Nanobody mutations against a bacterial DUF4180 domain-containing protein

Target, the DUF4180 domain-containing protein: MTTETRHGIPVYACPAEGAPLRDGADALEVVGAALGAGAELVVLPVERLTGDFFRLRSGVAGEIAQKFVNYRLRLAVVGDIAGHLADSAPLRDFVRESNRGRQLWFLASPAELDERLRKTV

Starting nanobody, numbered sequentially along its chain: EVQLVESGGGLVQPGGSLTLSCAASGFTFRNYMMAWYRQAPGKKRELVAGISPREIKLYDDSVKGRFTISRDNAKNSVYLQMNSLRAEDTAVYYCARYSEDPLGIYRKVWGQGTLVTVSS

Structure prediction before any mutation:
């Protein structure tokens, strides 16, 4: 098994090291690895994302997220995004609404992921 | 030794079709995600299509609807049917095997490649 099961959910933990995901084509690389590992949820460290992801007008967040949706993979972005949130009211709204669902989460730590998965099992 | 050997490349006119094959050896083929990548001159190697052990298929947007990936676990082979070919499909096509570990997106095994030329 090349994934970790957390509260009954197979999770692919994308490493923090590596080239940033700049667009949907880069996202497909991670999707492929996750599908190969049999995952249902991907943990993506903030370090693997560019500033454009957090600038909503760029369209990058939507493009990347759509690839995960298309292949029925949930996505958890894990890490400190406080600096991005401080600078953008639209991003604050987007993160708040995303966190209300099950498809895309923005979490500060792996501990928050465990708490979220426990609540949604 | 893990080996991936591609075949089926060639010269084709726009709108034509080709089937690429990749023969795999040295590992338990049915357990691995397999993929086709391509690299055009002056460009980075890019994912074209992938197929999981359970036959979940993924495609780059540029080829969706025109290309079909498949596998035959009895023959340890993965295929790429390419229809409605365009000049921009010209590239060296590589077969790849994904690693099974969480770091696996950086540890693919690659074949030698097969050249596809779509001449206008």
């Amino acid at each position: 098994m090349t994934t970790e099961t957390r509260h009954g959910i197979p999770v692919y933990a994308c490493p923090a090291e590596g080239a940033p995901l700049r667009d949907g084509a880069d996202a497909l690389e991670v999707v492929g690895a996750a599908l190969g590992a049999g995952a249902e949820l991907v943990v993506l460290p903030v370090e693997r994302l560019t500033g454009d992801f957090f600038r909503l007008r760029s369209g990058v967040a939507g493009e990347i997220a759509q690839k995960f949706v298309n292949y029925r993979l949930r996505l958890a972005v894990v890490g400190d995004i406080a600096g991005h949130l401080a600078d953008s009211a639209p991003l604050r709204d987007f993160v708040r609404e995303s966190n209300r669902g099950r498809q895309l989460w923005f979490l500060a730590s792996p501990a928050e992921l465990d708490e979220r998965l426990r609540k949604t099992v | 030794e893990v080996q991936l050997v591609e075949s089926g490349g060639g010269l084709v006119q726009p709108g034509g079709s080709l089937t690429l094959s990749c023969a795999a050896s040295g590992f338990t083929f049915r357990n691995y995600m397999m993929a086709w990548y391509r690299q055009a001159p002056g460009k980075k190697r890019e994912l074209v299509a992938g197929i999981s052990p359970r036959e979940i298929k993924l495609y780059d947007d540029s080829v969706k609807g025109r290309f079909t990936i498949s596998r035959d676990n009895a023959k340890n082979s993965v295929y790429l049917q390419m229809n409605s070919l365009r000049a921009e499909d010209t590239a060296v096509y590589y077969c790849a095997r994904y690693s099974e570990d969480p770091l696996g997106i950086y540890r693919k095994v690659w074949g030698q490649g097969t050249l596809v030329t779509v001449s206008s």

None of these binders was made or assayed, so all structures and effects on binding are predictions.

Q: The starting nanobody is the first baseline. In its CDR3, Glu100 rests against target Thr2, while Ile105 only grazes target Tyr12, Glu29, Val30, Ala33 and Arg48. What do Glu100Ile and Ile105His do together?

A: Predicted affinity increases greatly, and this mutant becomes the baseline. Ile100 packs against target Tyr12, and His105 against target Pro15. A nonpolar side chain may suit the tyrosine ring better than a charged one, but neither mutation can be credited alone.

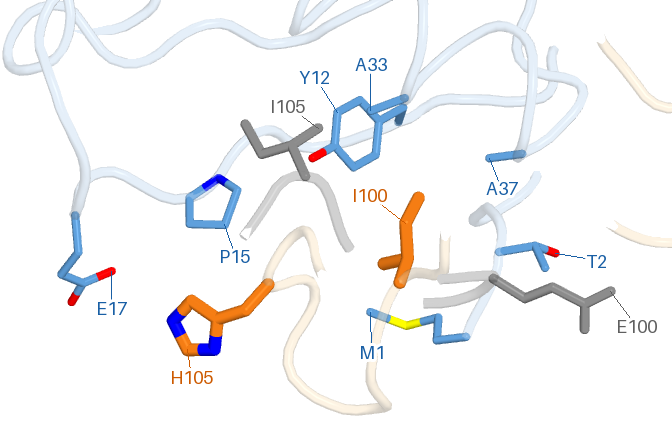
Glu100Ile and Ile105His near target Thr2, Tyr12 and Pro15, with old side chains gray, new ones orange and target residues blue. Each close-up shows one of several predicted models, with close polar atoms joined by dashes; a bond that most other predictions lack is treated as absent in the text.

Q: CDR3 Tyr98 lies against Gly32 and Ala33 on a target helix. How does Tyr98Val fare?

A: It ranks better and is carried forward. Val98 only brushes target Ala33, but binder Pro53 gains contact with target Gly36, and binder Tyr106 with target Glu29. Removing the bulky ring may let neighboring loops settle against the helix.

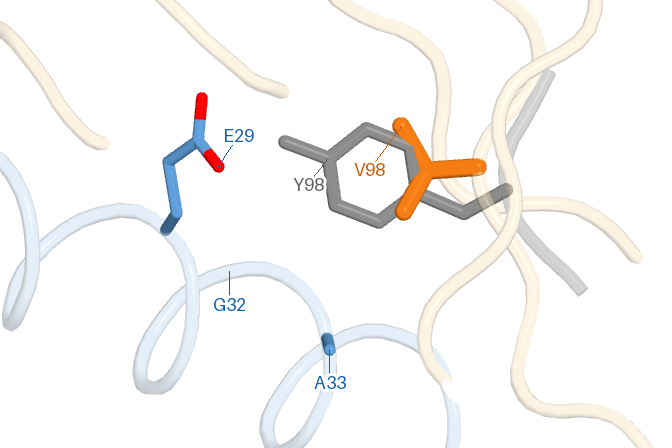
Tyr98Val beside target Glu29, Gly32 and Ala33.

Q: CDR2 Pro53 now sits on target Gly36. What follows from Pro53Ser?

A: The mutant is predicted to bind far more weakly, so proline stays. Ser53 makes no lasting contact, and neighboring Ser52 loses target Leu35. Proline's rigid ring probably helps hold this loop in shape.

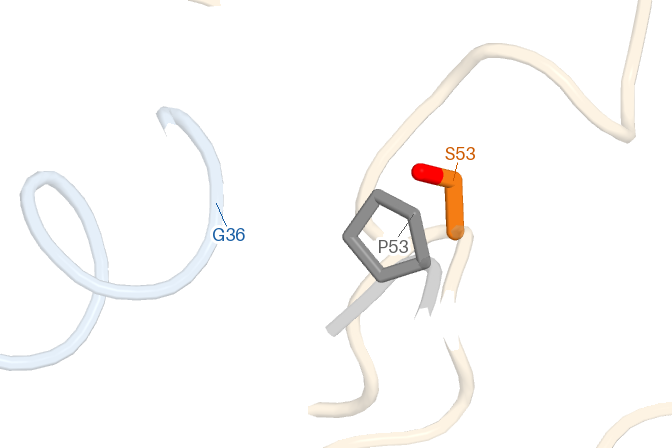
Pro53Ser with target Gly36.

Q: In the baseline's CDR3, Ser99 has no stable target contact, Ile100 meets target Thr2, Tyr12 and Ala33, and Tyr106 meets target Glu29 and Ala33. What happens with Ser99Thr, Ile100Val and Tyr106Ile?

A: The mutant ranks far better, and all three mutations enter the baseline. Thr99 still has no stable partner, Val100 keeps target Tyr12 and Ala33, and Ile106 adds target Val30 to the tyrosine's contacts. Compact, branched side chains plausibly fit this largely nonpolar patch better, though their separate effects are unknown.

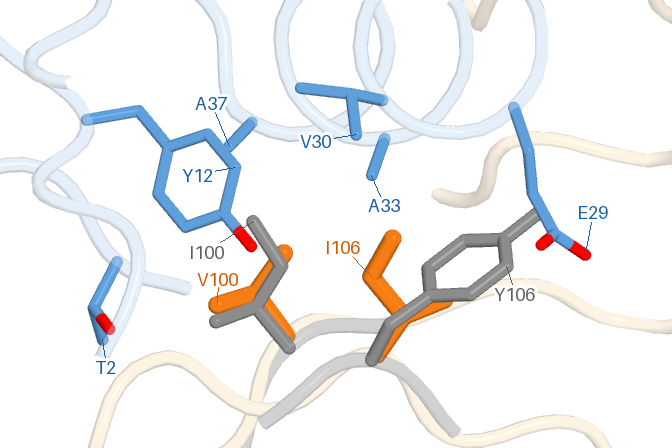
Ile100Val and Tyr106Ile among target Tyr12, Glu29, Val30 and Ala33.

Q: CDR2 Ser52 touches target Leu35. What is the effect of Ser52Thr?

A: Predicted affinity is about the same, and the baseline keeps serine. Thr52 reaches target Leu35 and Gly36, and binder Leu58 picks up target Gly32. The extra methyl group seems to fit, but added contacts need not improve a design.

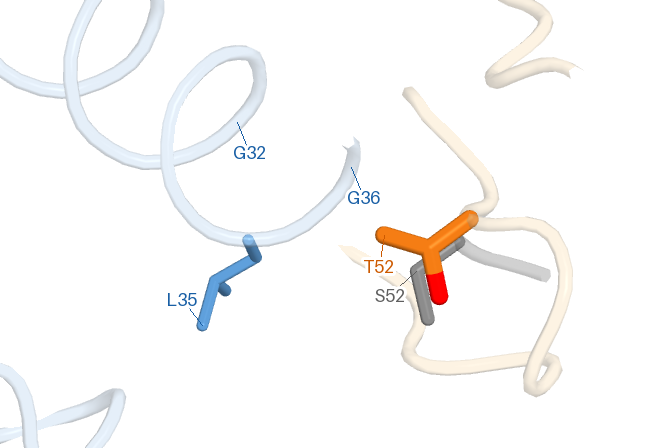
Ser52Thr near target Gly32, Leu35 and Gly36.

Q: CDR2 Leu58 nestles against target Leu28, Val31 and Tyr71, and its neighbor Tyr59 skims target Leu28 and Tyr71. CDR3 Lys108 forms a salt bridge with target Glu29. How does a mutant with Leu58Tyr, Tyr59Ala and Lys108Phe compare?

A: By the model, it is much less likely to bind, and it is set aside. Tyr58 trades target Val31 for Gly32, while Ala59 keeps the faint contacts. Phe108 has no steady partner, and binder Ile106 loses target Glu29 and Val30. Both the broken salt bridge and the altered packing could contribute.

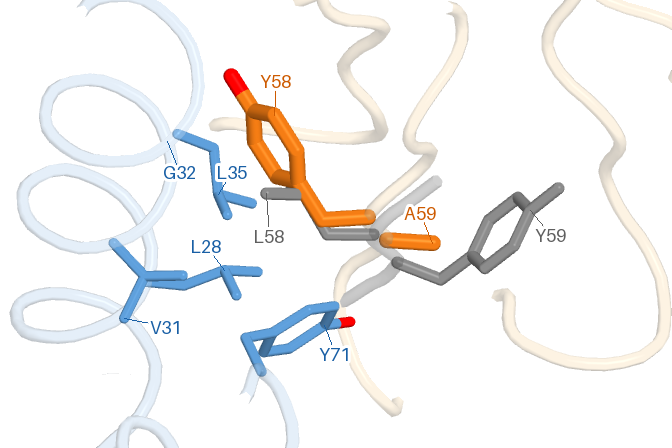
Leu58Tyr and Tyr59Ala with target Leu28, Val31, Gly32 and Tyr71.

Q: CDR1 Met33 covers target Gly32 and Gly36, CDR2 Ile56 leans on target Leu35, and CDR3 Pro102 has no consistent contact. What do Met33Phe, Ile56Pro and Pro102Ala do?

A: Together they are predicted to weaken binding, and none is kept. Phe33 covers the same glycines, Pro56 meets target Tyr71 instead of Leu35, and Ala102 grazes target Thr2. Binder Ser52 also loses Leu35, so uncovering that leucine is a possible cause.

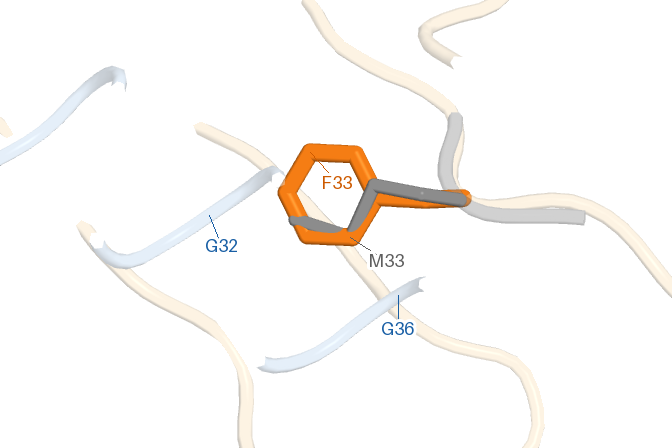
Met33Phe over target Gly32 and Gly36.

Q: CDR3 His105 rests on Pro15 in a target loop. How does His105Tyr rank?

A: It ranks about level with the baseline, which stands. Tyr105 keeps the proline contact and adds a hydrogen bond to target Glu17. Either ring seems adequate, perhaps because the new bond merely replaces bonds to water.

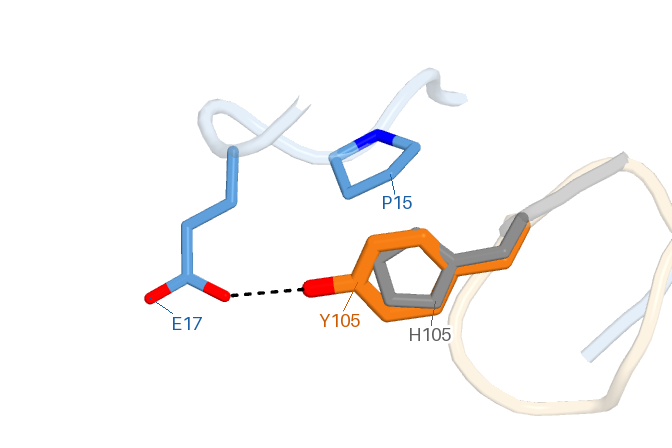
His105Tyr beside target Pro15 and Glu17.

Q: In CDR2, Ile56 contacts target Leu35, Leu58 contacts target Leu28, Val31 and Tyr71, and Tyr59 lightly touches target Leu28 and Tyr71. What comes of Ile56Arg, Leu58Asp and Tyr59Thr?

A: The mutant ranks far worse and is dropped. The model cannot place it reliably on the target, so its contacts are unknown. Putting two charges against a hydrophobic surface is a likely cost, since burial strips them of water.

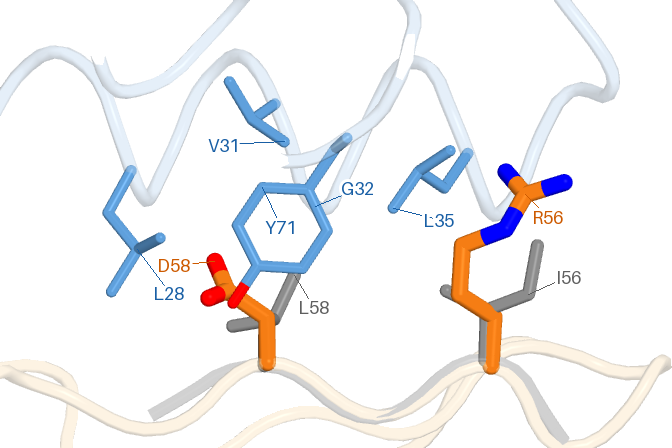
Leu58Asp and Ile56Arg, overlaid on the baseline's pose, near target Leu28, Val31, Leu35 and Tyr71.

Q: CDR2 Lys57 brushes target Tyr71, its neighbor Leu58 packs against target Leu28, Val31 and Tyr71, and CDR3 Val100 sits on target Tyr12 and Ala33. What about Lys57Trp, Leu58Ile and Val100Trp?

A: Predicted affinity decreases sharply, leaving the baseline in place. Trp57 still only brushes target Tyr71, Ile58 swaps target Val31 for Gly32, and Trp100 adds target Thr2 and Gly36. Binder Met33, Leu47 and Ser52 lose target Gly36, Glu29 and Leu35, respectively. The large Trp100 may wedge the surfaces apart, but its effect is not isolated.

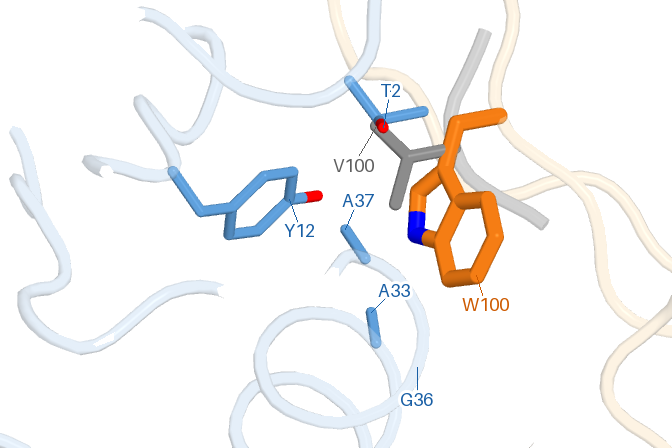
Val100Trp among target Thr2, Tyr12, Ala33 and Gly36.

Q: The backbone of CDR3 Gly104 hydrogen-bonds to Tyr12 on a target strand. What does Gly104Ile do?

A: It is predicted to weaken binding greatly, so glycine remains. Ile104 keeps the bond and reaches target Pro15, but binder Leu47 loses target Glu29 and binder Val100 loses target Ala33. The loop may need glycine's small size or backbone freedom to seat properly.

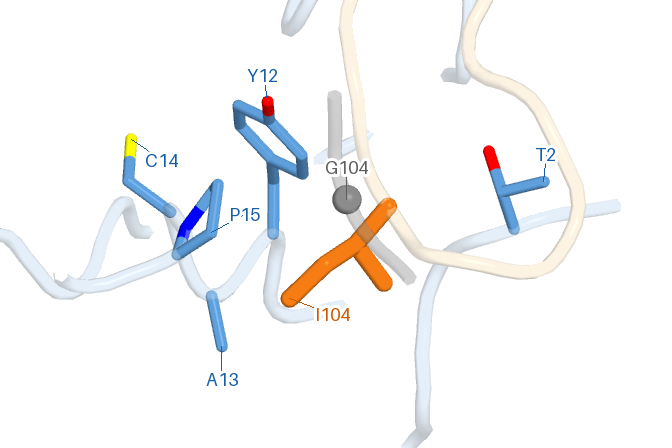
Gly104Ile near target Tyr12 and Pro15.

Q: Binder Leu58 lies against target Leu28, Val31 and Tyr71, whereas binder Pro102 has no regular partner. How do Leu58Met and Pro102Ser fare?

A: The mutant is about as likely to bind, by the model, and is not adopted. Met58 retains all three contacts and adds target Gly32, while Ser102 remains without a partner. Flexible, nonpolar methionine can apparently stand in for leucine.

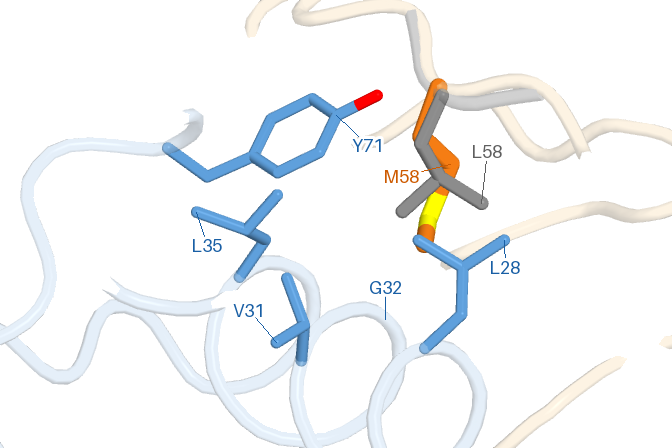
Leu58Met with target Leu28, Val31, Gly32 and Tyr71.

Q: CDR3 Leu103 makes glancing contact with target Pro15. What happens with Leu103Gly?

A: Predicted affinity is essentially unchanged, and the baseline holds. Gly103 has the same marginal contact, which suggests that the leucine side chain contributes little.

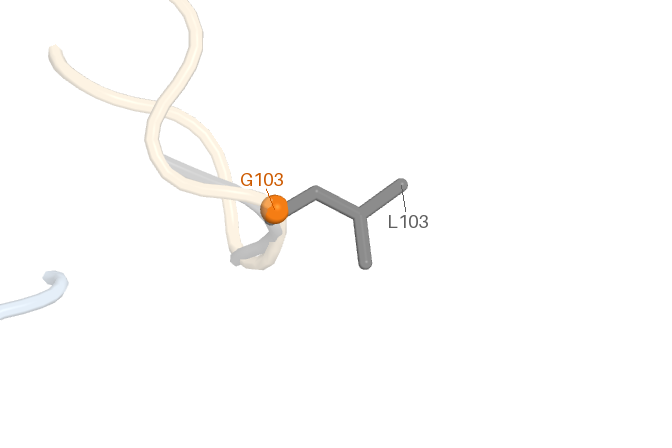
Leu103Gly, with no target residue near enough to show.

Q: In the baseline's CDR2, Pro53 just grazes target Gly36, and Tyr59 skims target Leu28 and Tyr71. What is the result of Pro53Lys with Tyr59Trp?

A: This mutant is predicted to bind more weakly and is not kept. Trp59 makes a backbone hydrogen bond to target Tyr71, and Lys53 finds no lasting contact. Binder Ser52 and Ile106 lose target Leu35 and Val30, respectively, although binder Lys64 no longer sits near the like-charged target Lys67. As with Pro53Ser, losing proline may loosen the loop, but Trp59 could also matter.

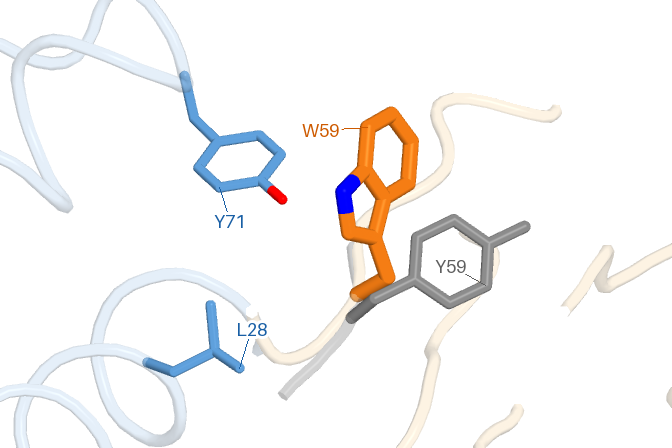
Tyr59Trp beside target Leu28 and Tyr71.

Q: Binder Leu58 touches target Leu28, Val31 and Tyr71, and binder His105 touches target Pro15. How does Leu58Trp with His105Tyr compare?

A: It ranks worse, and the baseline is retained. Trp58 loses target Val31 and gains Gly32 and Leu35, while Tyr105 again meets target Pro15 and bonds to Glu17. Binder Met33 shifts from target Gly32 to Ala33, binder Ser52 loses target Leu35, and binder Lys64 parts from target Lys67. Since His105Tyr alone is neutral, Trp58 is the likely cause, perhaps by crowding its neighbors.

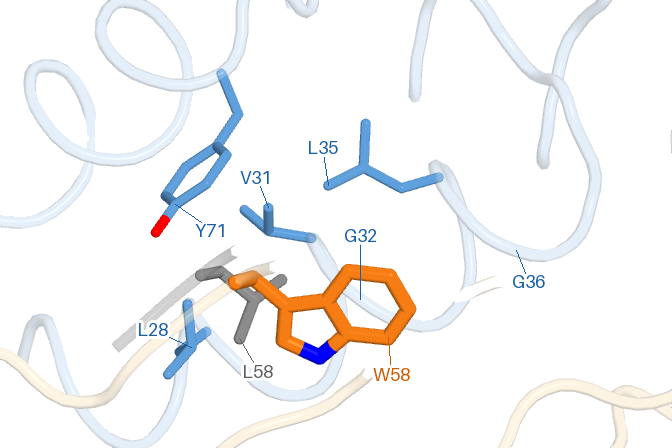
Leu58Trp among target Leu28, Val31, Gly32, Leu35 and Tyr71.

The best design overall carries Tyr98Val, Ser99Thr, Glu100Val, Ile105His and Tyr106Ile. It ranks far better than the start, and its interface is predicted with confidence.

Its sequence: EVQLVESGGGLVQPGGSLTLSCAASGFTFRNYMMAWYRQAPGKKRELVAGISPREIKLYDDSVKGRFTISRDNAKNSVYLQMNSLRAEDTAVYYCARVTVDPLGHIRKVWGQGTLVTVSS

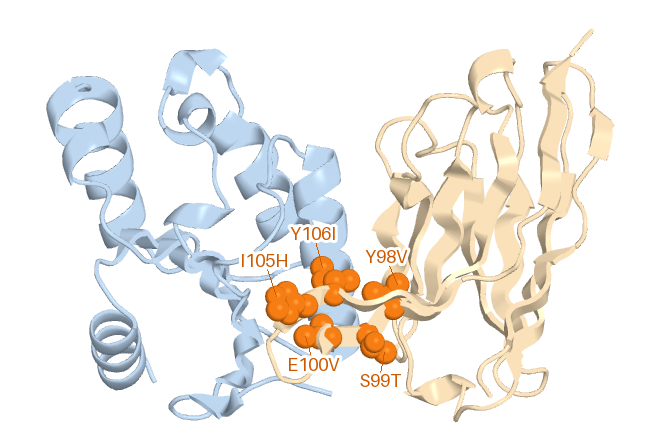
The whole final complex, with the target pale blue, the binder pale orange and side chains that differ from the start as orange spheres.

Against this target, the predictions favor compact, nonpolar side chains along the helix spanning Leu28 to Gly36. In CDR3, that means valine rather than tyrosine at 98, Val100 against target Tyr12 and Ala33, and Ile106 against target Glu29, Val30 and Ala33. They also favor glycine at binder position 104, bonded to target Tyr12, and accept histidine or tyrosine at 105, against target Pro15.

In CDR2, the model prefers proline at 53, with Ile56 and a small serine or threonine at 52 covering target Leu35. Leucine or methionine suits binder position 58, where both reach target Val31 as well as Leu28 and Tyr71. CDR1 Met33 covers the target's Gly32 and Gly36, and framework Leu47 its Leu28 and Glu29. Polar contacts complete the modelled interface: binder Tyr37 and Lys108 pair with target Glu29, binder Lys44 with target Asp26, and binder Asp61 with target Lys67, though none is probed alone.

The predictions argue against replacing binder Pro53 or enlarging Gly104. On the less direct evidence of combined mutations, they also disfavor large rings at binder positions 58 and 100, charges at 56 and 58, and loss of the Lys108 salt bridge.